# Mutating a nanobody against a DinB family protein

The target was a DinB family protein from Acidobacteriota.

Target sequence: MLALLQDLVQHKAYANAALLRAIREHEAAAQDDELRQLLHHIILANRFWLMLTLGRPFAREEEARIPESLAGIAARYRETHAQELEWISQAQESDLARMLETPFIPGRSFSVAQALMQVCLHSQGHRAQCASRLRLLGGTPPATDFILWLMERPLADWS

Starting nanobody: QVQLVESGGGLVQAGGSLRLSCAASGFTLDGKIMAWYRQAPGKEREWVAAIYPTGGSTRYADSVKGRFTISRDNAKNTVYLQMNSLKPEDTAVYYCNVVEIWRGFLWDEYWGQGTQVTVSA

The predicted pose of the binder on its target:
Amino acid sequence: MLALLQDLVQHKAYANAALLRAIREHEAAAQDDELRQLLHHIILANRFWLMLTLGRPFAREEEARIPESLAGIAARYRETHAQELEWISQAQESDLARMLETPFIPGRSFSVAQALMQVCLHSQGHRAQCASRLRLLGGTPPATDFILWLMERPLADWS
Amino acid sequence: QVQLVESGGGLVQAGGSLRLSCAASGFTLDGKIMAWYRQAPGKEREWVAAIYPTGGSTRYADSVKGRFTISRDNAKNTVYLQMNSLKPEDTAVYYCNVVEIWRGFLWDEYWGQGTQVTVSA
């Protein structure tokens, strides 16, 4: 279980970085408010689950503020994925079994493994929405298929 | 204007029963997570029961399992908490909570002002 989740989290970082680069390289997309809101939504959800996994507070009002620039969003992505990747690189299988509770699903608990899966699935779904919007604006969405990523496991490129 | 109004609280002897109601106005309860919380004097607010939109499934805190039943009536836009076999430790202010999940993760939540339940020995 751990090795597969490590791959999924690494791929998520790679795919998100590739998407941000493709958006930055297309001027209409780089200035598009819908893309900015979607990109923030992806990382906001990722940060919630990451903070819950780390046992840290989630300052909902501050986290809900959308950075005014794509560069600000990209910095948030880079920082978040670095923290997440560091954590999972040190994790053991027993860490994945630890149960979490969330304020928005009272009376239910979920394992860290389930939270990581939720983050990866959620990011993929909204990444696809961003890719569709980018295409509508005349840009070219990146190729981020998981099975193709597995060929070389390239690192996220935030430059 | 979104409002949640609890009612049905009061004084009851141990072993007795009460039925709490939470009426929603300004939005519909259908498709949302509904919960009851309680707060005893000097203690933190604790979760009591929840009812989920999918299949109408319910969950209860261990301290109330088998004694309390949460239900909803979407036509009346109301959620209920049937409390049986009440104990003095059930004494608290009971709050209704509604959660709407949007965009897969972010949520809005709404709270009522609470109704007092007092269980005498």
């Amino acid at each position: 279980m751990l090795a597969l989740l490590q791959d999924l989290v690494q791929h998520k970082a790679y795919a998100n970085a590739a998407l941000l680069r493709a958006i930055r390289e297309h001027e209409a997309a780089a200035q598009d408010d819908e893309l900015r809101q979607l990109l923030h939504h992806i990382i906001l959800a990722n940060r919630f689950w990451l903070m819950l996994t780390l046992g840290r507070p989630f300052a909902r009002e501050e986290e809900a503020r959308i950075p005014e620039s794509l560069a600000g969003i990209a910095a948030r992505y880079r920082e978040t994925h670095a923290q997440e990747l560091e954590w999972i690189s040190q994790a053991q299988e027993s860490d994945l079994a630890r149960m979490l509770e969330t304020p928005f699903i009272p009376g239910r608990s979920f394992s860290v493994a389930q939270a990581l899966m939720q983050v990866c699935l959620h990011s993929q779904g909204h990444r696809a929405q961003c890719a569709s919007r980018l295409r509508l604006l005349g840009g070219t969405p990146p190729a981020t298929d998981f099975i193709l990523w597995l060929m070389e496991r390239p690192l996220a490129d935030w430059s | 204007q979104v409002q949640l109004v609890e009612s049905g609280g009061g004084l009851v002897q141990a072993g007795g029963s009460l039925r709490l109601s939470c009426a929603a106005s300004g939005f519909t309860l259908d498709g949302k997570i509904m919960a009851w919380y309680r707060q005893a004097p000097g203690k933190e607010r604790e979760w009591v029961a929840a009812i989920y939109p999918t299949g109408g499934s319910t969950r209860y805190a261990d301290s109330v399992k088998g004694r309390f039943t949460i239900s909803r009536d979407n036509a009346k836009n109301t959620v209920y908490l049937q409390m049986n076999s009440l104990k003095p430790e059930d004494t608290a202010v009971y709050y209704c909570n509604v959660v709407e999940i949007w965009r897969g993760f972010l949520w809005d939540e709404y709270w009522g002002q609470g109704t007092q339940v007092t269980v005498s020995a």

All structures, and all verdicts on whether a mutation helped binding, were computed rather than measured.

## Round 1: P53I+F105P

P53I+F105P improved the modelled interface and became the parent. In the binder's CDR3, Phe105 (numbered sequentially along the chain) had only grazed the target. Its replacement, Pro105, rested against target Leu44 and Ala64 and made a backbone hydrogen bond to target His41, while binder Leu106 gained contact with target Ala45 and Phe58.

Proline restricts the backbone and may have steadied the loop. Binder position 53 made no lasting contact before or after, though an indirect contribution remains possible.

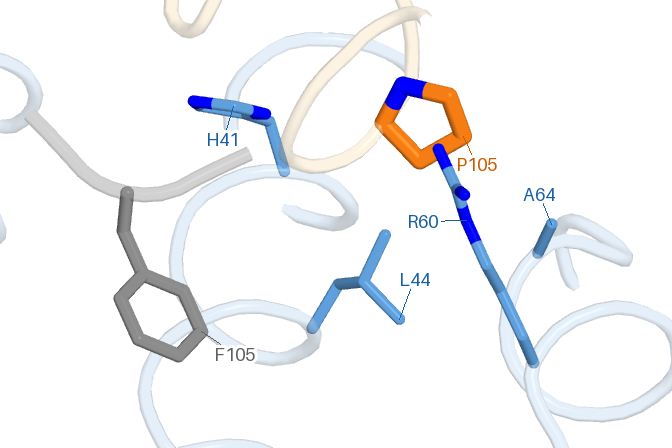
F105P near target His41, Leu44, Arg60 and Ala64, with the old binder overlaid on the new pose, the old side chain gray, the new one orange and target residues blue. Dashes in these pictures mark polar contacts in a single prediction; only those that persist from model to model count as bonds in the text.

## Round 2: Y52N+S57A+L106V

With Y52N+S57A+L106V, the modelled interface deteriorated. Binder Tyr52 had lain against target Ile105 and Arg108 and hydrogen-bonded to the backbone of target Pro106, while binder Ser57 had bonded to that same arginine. Neither replacement held a contact. Binder Val106 merely brushed target Leu44, whereas leucine had covered it along with Ala45, Phe48 and Phe58. The smaller side chains probably lacked reach.

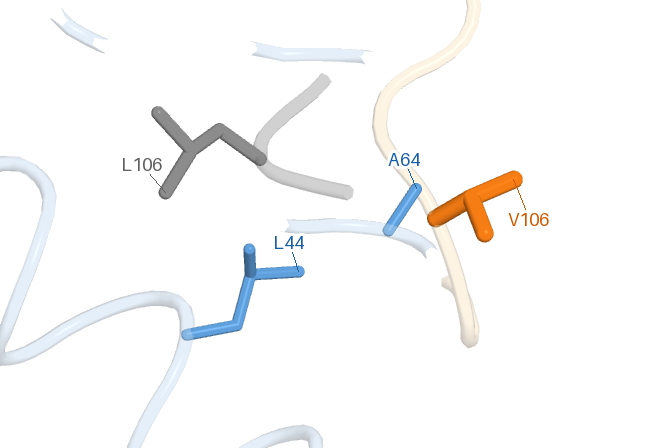
L106V beside target Leu44 and Ala64, with the old binder overlaid.

## Round 3: Y52D+R59D+P105D

Y52D+R59D+P105D made the modelled interface deteriorate sharply, and the binder could no longer be placed reliably. Binder Arg59 had sat near target Arg108, so introducing negative charge might seem attractive. However, the mutations also removed the binder's Tyr52 ring and put a charge where its Pro105 had met hydrophobic target Leu44. Those costs may have outweighed any attraction.

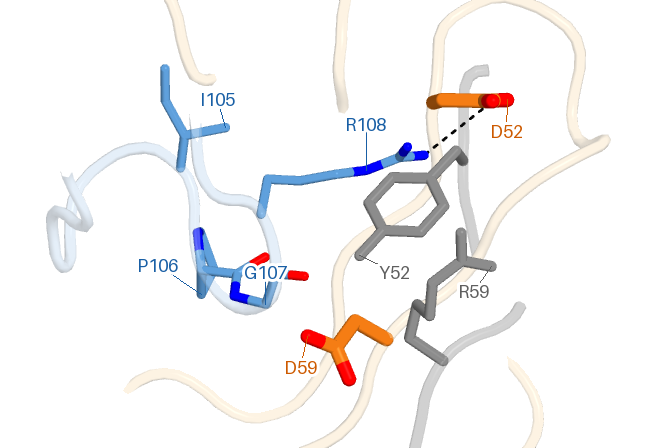
Y52D+R59D with target Ile105, Pro106, Gly107 and Arg108.

## Round 4: W102N+R103G+L106P

The modelled interface improved with W102N+R103G+L106P, which was carried forward. Binder Trp102 and Arg103 had lacked stable contacts in the parent. In a shifted pose, Asn102 met target His41, and the Gly103 backbone hydrogen-bonded to target Trp49 and Gln118, perhaps because glycine permits a close approach.

Binder Pro106 traded leucine's hydrophobic patch for target Arg60 and Phe104, with a backbone hydrogen bond to the arginine. Target Phe48 passed to binder Pro105. The gain belongs to the three mutations together.

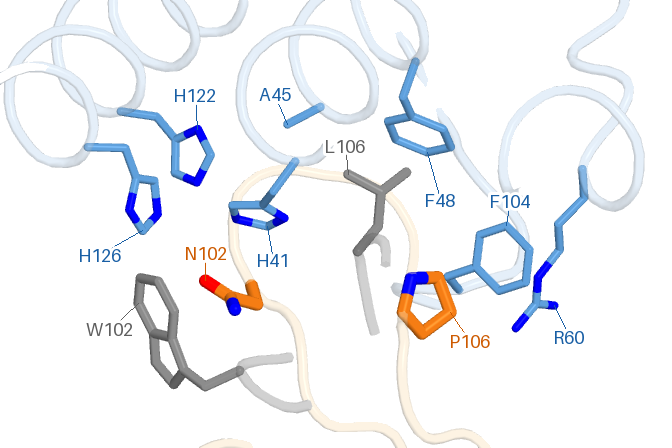
L106P+W102N among target residues including His41, Phe48, Arg60 and Phe104.

## Round 5: Y52L+G103S+G104P

A large deterioration of the modelled interface followed Y52L+G103S+G104P. Binder Leu52 lost tyrosine's hold on target Pro106 and Arg108, and binder Ser103 lost the backbone bonds to target Trp49 and Gln118. The pose moved, with binder Pro104 taking over target His41 from Asn102. Losing hydrogen bonds in two separate loops plausibly cost more than the new packing returned.

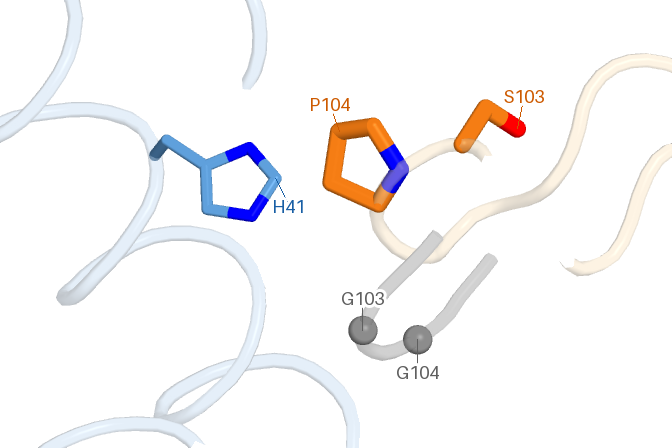
G104P+G103S near target His41, with the old binder overlaid.

## Round 6: G104Y+P105L

G104Y+P105L caused the modelled interface to deteriorate. Binder Gly104 had hardly touched the target, whereas Tyr104 packed and hydrogen-bonded with target Gln37, His40 and His41. But the pose shifted: binder Leu105 lacked proline's contacts with target Phe48 and Phe58, and binder Gly103 lost its bond to target Trp49. The new contacts apparently came at the expense of more useful ones.

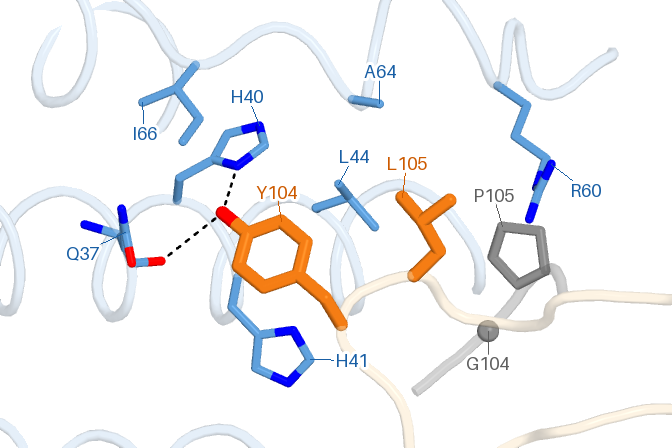
G104Y+P105L with target residues including Gln37, His40, His41 and Leu44, and the old binder overlaid.

## Round 7: R59N

R59N left the modelled interface essentially unchanged, and the parent stayed. Like arginine, binder Asn59 lay against target Gly107 and hydrogen-bonded to its backbone. Removing the positive charge near target Arg108 brought no clear benefit, suggesting that the repulsion had cost little.

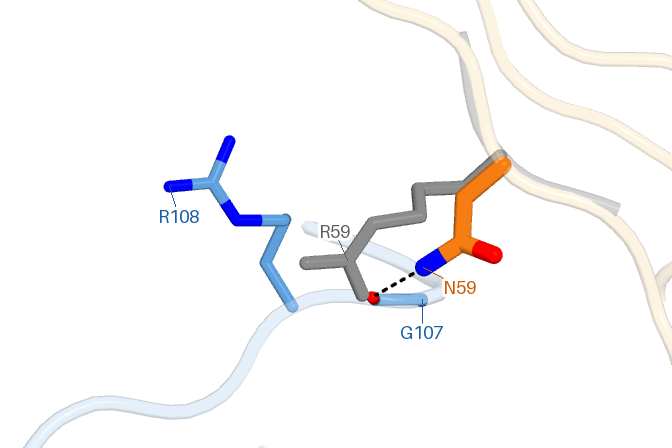
R59N beside target Gly107 and Arg108.

## Round 8: W107K

On its own, W107K improved the modelled interface and joined the parent. Binder Trp107 had leaned on target His41, while Lys107 found no steady partner. Elsewhere, binder Ile101 gained target Phe104, and binder Pro105 gained target Ala45. Swapping a bulky ring for a flexible, water-friendly side chain may have let the rest of the loop settle.

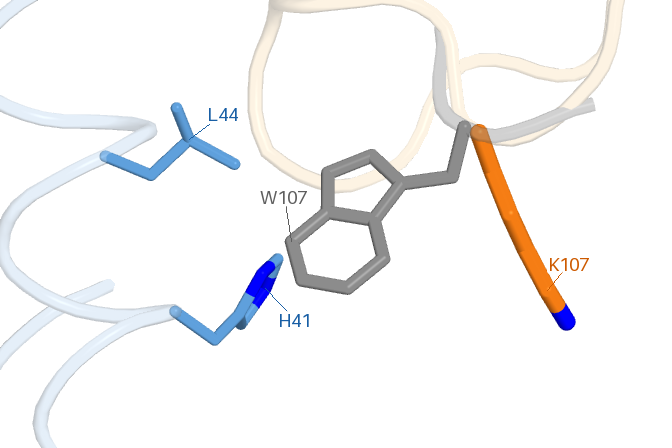
W107K with target His41 and Leu44.

## Round 9: Y52F+N102G+G103Q

The modelled interface deteriorated severely under Y52F+N102G+G103Q, and no dependable pose emerged. On the binder, Phe52 lacked the hydroxyl that could bond to the backbone of target Pro106, Gly102 had no side chain for target His41, and Gln103 added bulk where glycine had approached target Trp49 and Gln118. Any of these could have contributed.

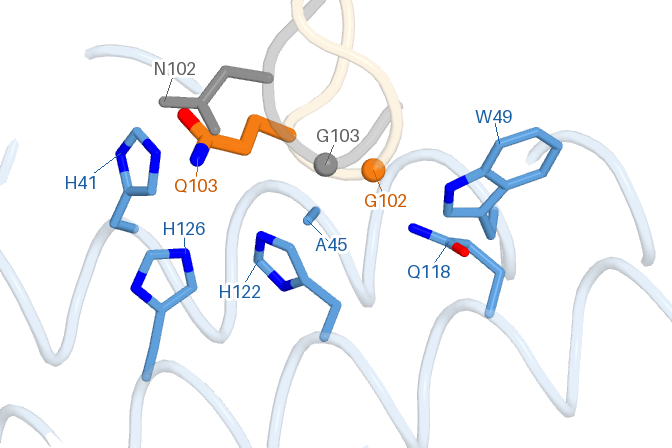
G103Q+N102G with target residues including His41, Trp49 and Gln118.

## Round 10: S57A+N102S

After S57A+N102S, the modelled interface held about level, and neither mutation was kept. Binder Ser102 hydrogen-bonded to target His41 where asparagine had packed against it, so either small polar residue seemed workable. Binder Ala57 gave up only a glancing contact with target Arg108, which also slipped away from binder Arg59.

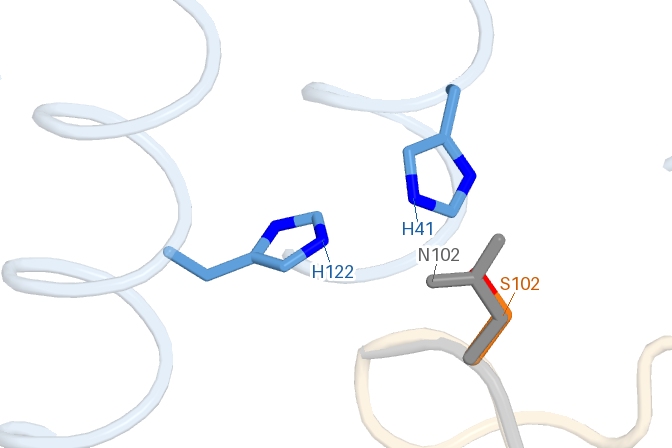
N102S beside target His41 and His122.

## Round 11: G103D+P105M

G103D+P105M brought a steep deterioration in the modelled interface. Binder Met105 retained proline's partners, target Leu44, Ala45, Phe48 and Phe58. Binder Asp103, however, exchanged glycine's bonds to target Trp49 and Gln118 for contacts with target His41 and His122, although binder Gly104 picked up Trp49. Losing glycine's freedom, proline's rigidity or both may have strained the loop.

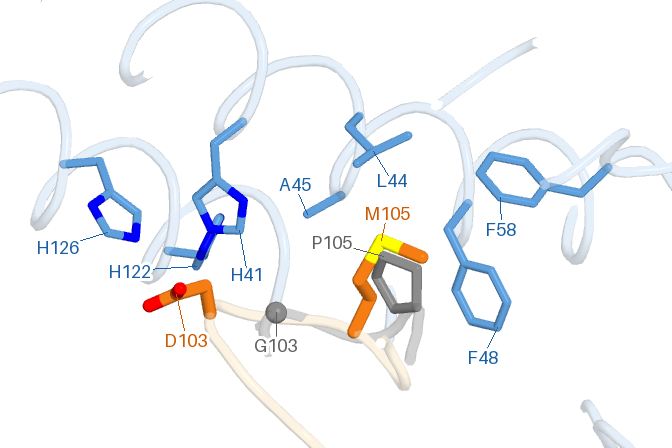
P105M+G103D with target residues including His41, Leu44, Phe48, Phe58 and His122.

## Round 12: N102L+P105S

With N102L+P105S, the modelled interface deteriorated markedly. Binder Leu102 still met target His41, but binder Ser105 kept only target Ala45 and Phe48, losing Leu44 and Phe58. The bond from binder Gly103 to target Trp49 also disappeared. A small polar serine was probably a poor match for this hydrophobic patch, though the leucine may share the blame.

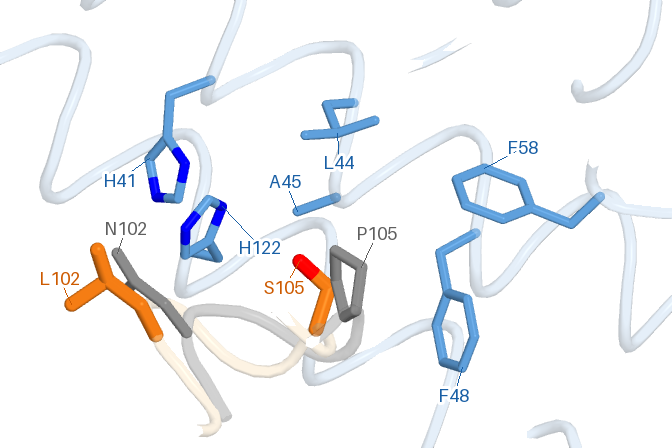
P105S+N102L with target residues including His41, Leu44, Ala45, Phe48 and Phe58.

## Round 13: A50W+P106E

A50W+P106E made the modelled interface deteriorate greatly, and the binder adopted a different pose. Binder Ala50 had just brushed target Pro106; the much larger Trp50 lay against target Ile105. Binder Glu106 scarcely reached target Arg60 despite their opposite charges, and lost proline's contact with target Phe104. Crowding by the tryptophan or a looser CDR3 could explain the move.

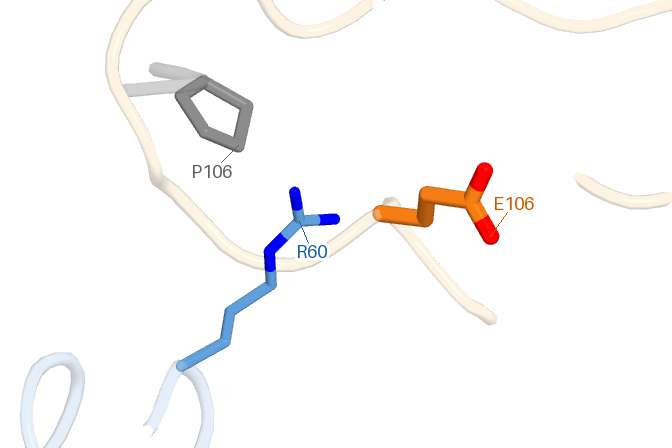
P106E near target Arg60, with the old binder overlaid.

## Round 14: Y52P+P106F

The modelled interface deteriorated heavily with Y52P+P106F, leaving no trustworthy pose to inspect. Proline at binder position 52 could not supply tyrosine's hydrogen bond to the target backbone. At binder position 106, phenylalanine replaced a compact ring that had fitted against target Arg60 and Phe104. Either could also have distorted its loop.

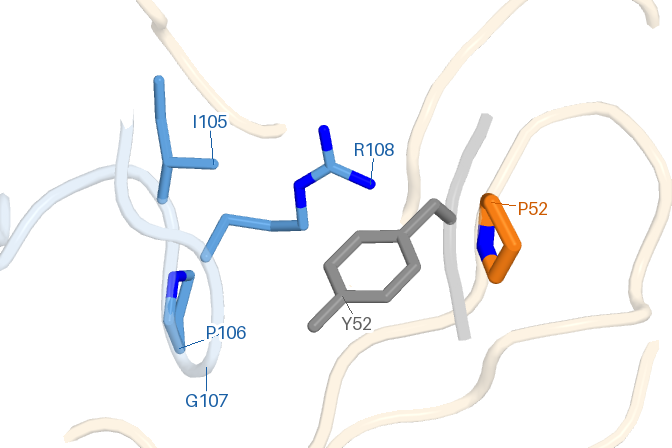
Y52P with target Ile105, Pro106, Gly107 and Arg108.

## Round 15: M34N+E109I

M34N+E109I yielded an improved modelled interface and a new parent. Binder Glu109 had formed a salt bridge with target Arg60 and touched target Phe104. Ile109 packed against both, suggesting that a hydrocarbon side chain suited the aromatic ring and arginine's aliphatic stem well enough to replace the charge pair. Binder position 34 had no stable target contact either way, and its share was not isolated.

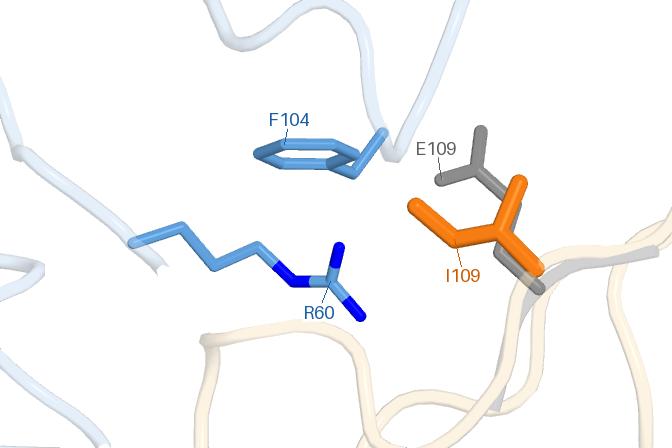
E109I beside target Arg60 and Phe104.

## Round 16: V99S+K107H

V99S+K107H led to a pronounced deterioration of the modelled interface. Before and after, binder position 99 only skimmed target Phe104, and binder position 107 only skimmed target Arg60, so their own contacts do not explain the result. The effect may have been indirect, since binder Pro105 lost its packing with target Ala45, as did binder Pro106 with target Arg60.

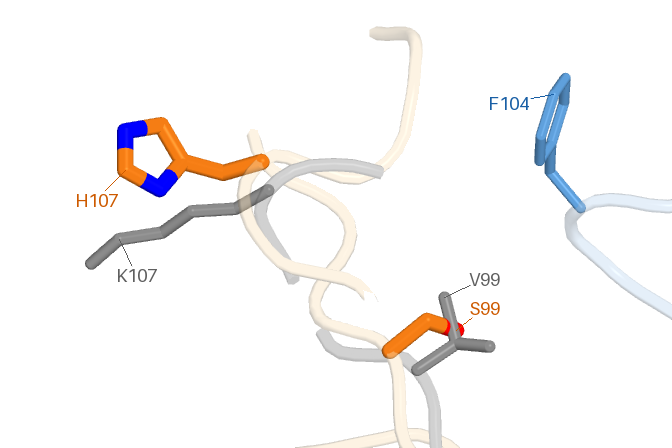
V99S+K107H with target Phe104.

## Round 17: G56D

G56D made no appreciable difference to the modelled interface and was not retained. Neither glycine nor aspartate at this binder position engaged the target. Hydrogen bonds appeared from binder Arg59 to the backbone of target Gly107 and from binder Asn102 to target His41, without a net gain.

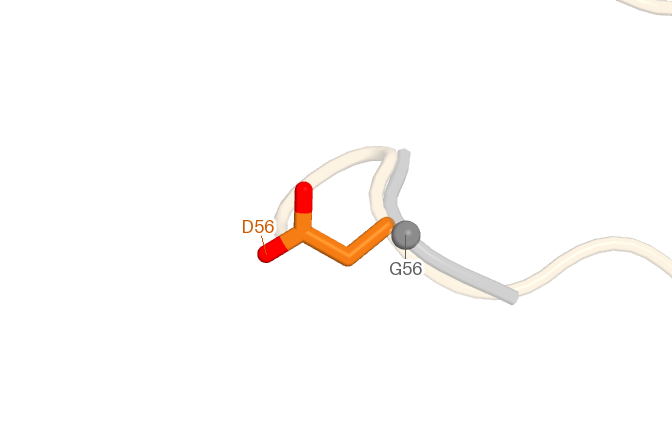
G56D, with no target residue near enough to draw.

## The best design and what this target wants

The best design came from round 15 and carried M34N+P53I+W102N+R103G+F105P+L106P+W107K+E109I. Its modelled interface was confidently predicted and greatly improved over the start.

Final nanobody: QVQLVESGGGLVQAGGSLRLSCAASGFTLDGKINAWYRQAPGKEREWVAAIYITGGSTRYADSVKGRFTISRDNAKNTVYLQMNSLKPEDTAVYYCNVVEINGGPPKDIYWGQGTQVTVSA

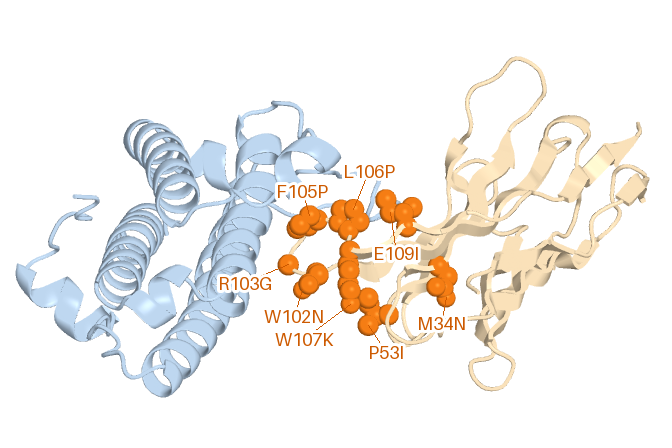
The final complex, with the target pale blue, the binder pale orange and side chains that differ from the start as orange spheres.

Along the target loop from Ile105 to Arg108, the predictions favor hydrophobic and aromatic packing from binder Ile33, Trp47, Tyr52 and Ile101. Tyr52 offers both a ring and a hydrogen bond to the target backbone. Every design that replaced it fared worse, although each carried other mutations too. Binder position 59 accepted arginine or asparagine.

Against the target's helices, they favor a compact CDR3: a small polar residue at binder position 102 for target His41, glycine at 103 for backbone bonds to target Trp49 and Gln118, and proline at 105 for the patch of target Leu44, Ala45, Phe48 and Phe58. Nonpolar binder Pro106 and Ile109 cover target Arg60 and Phe104, and lysine is preferred to tryptophan at binder position 107.

The predictions argue against adding a side chain at binder position 103, replacing either of those prolines, or introducing acidic residues just because a target arginine is nearby. Most of these lessons come from combined mutations, so they speak more firmly for preserving the loop's overall fit than for any one residue.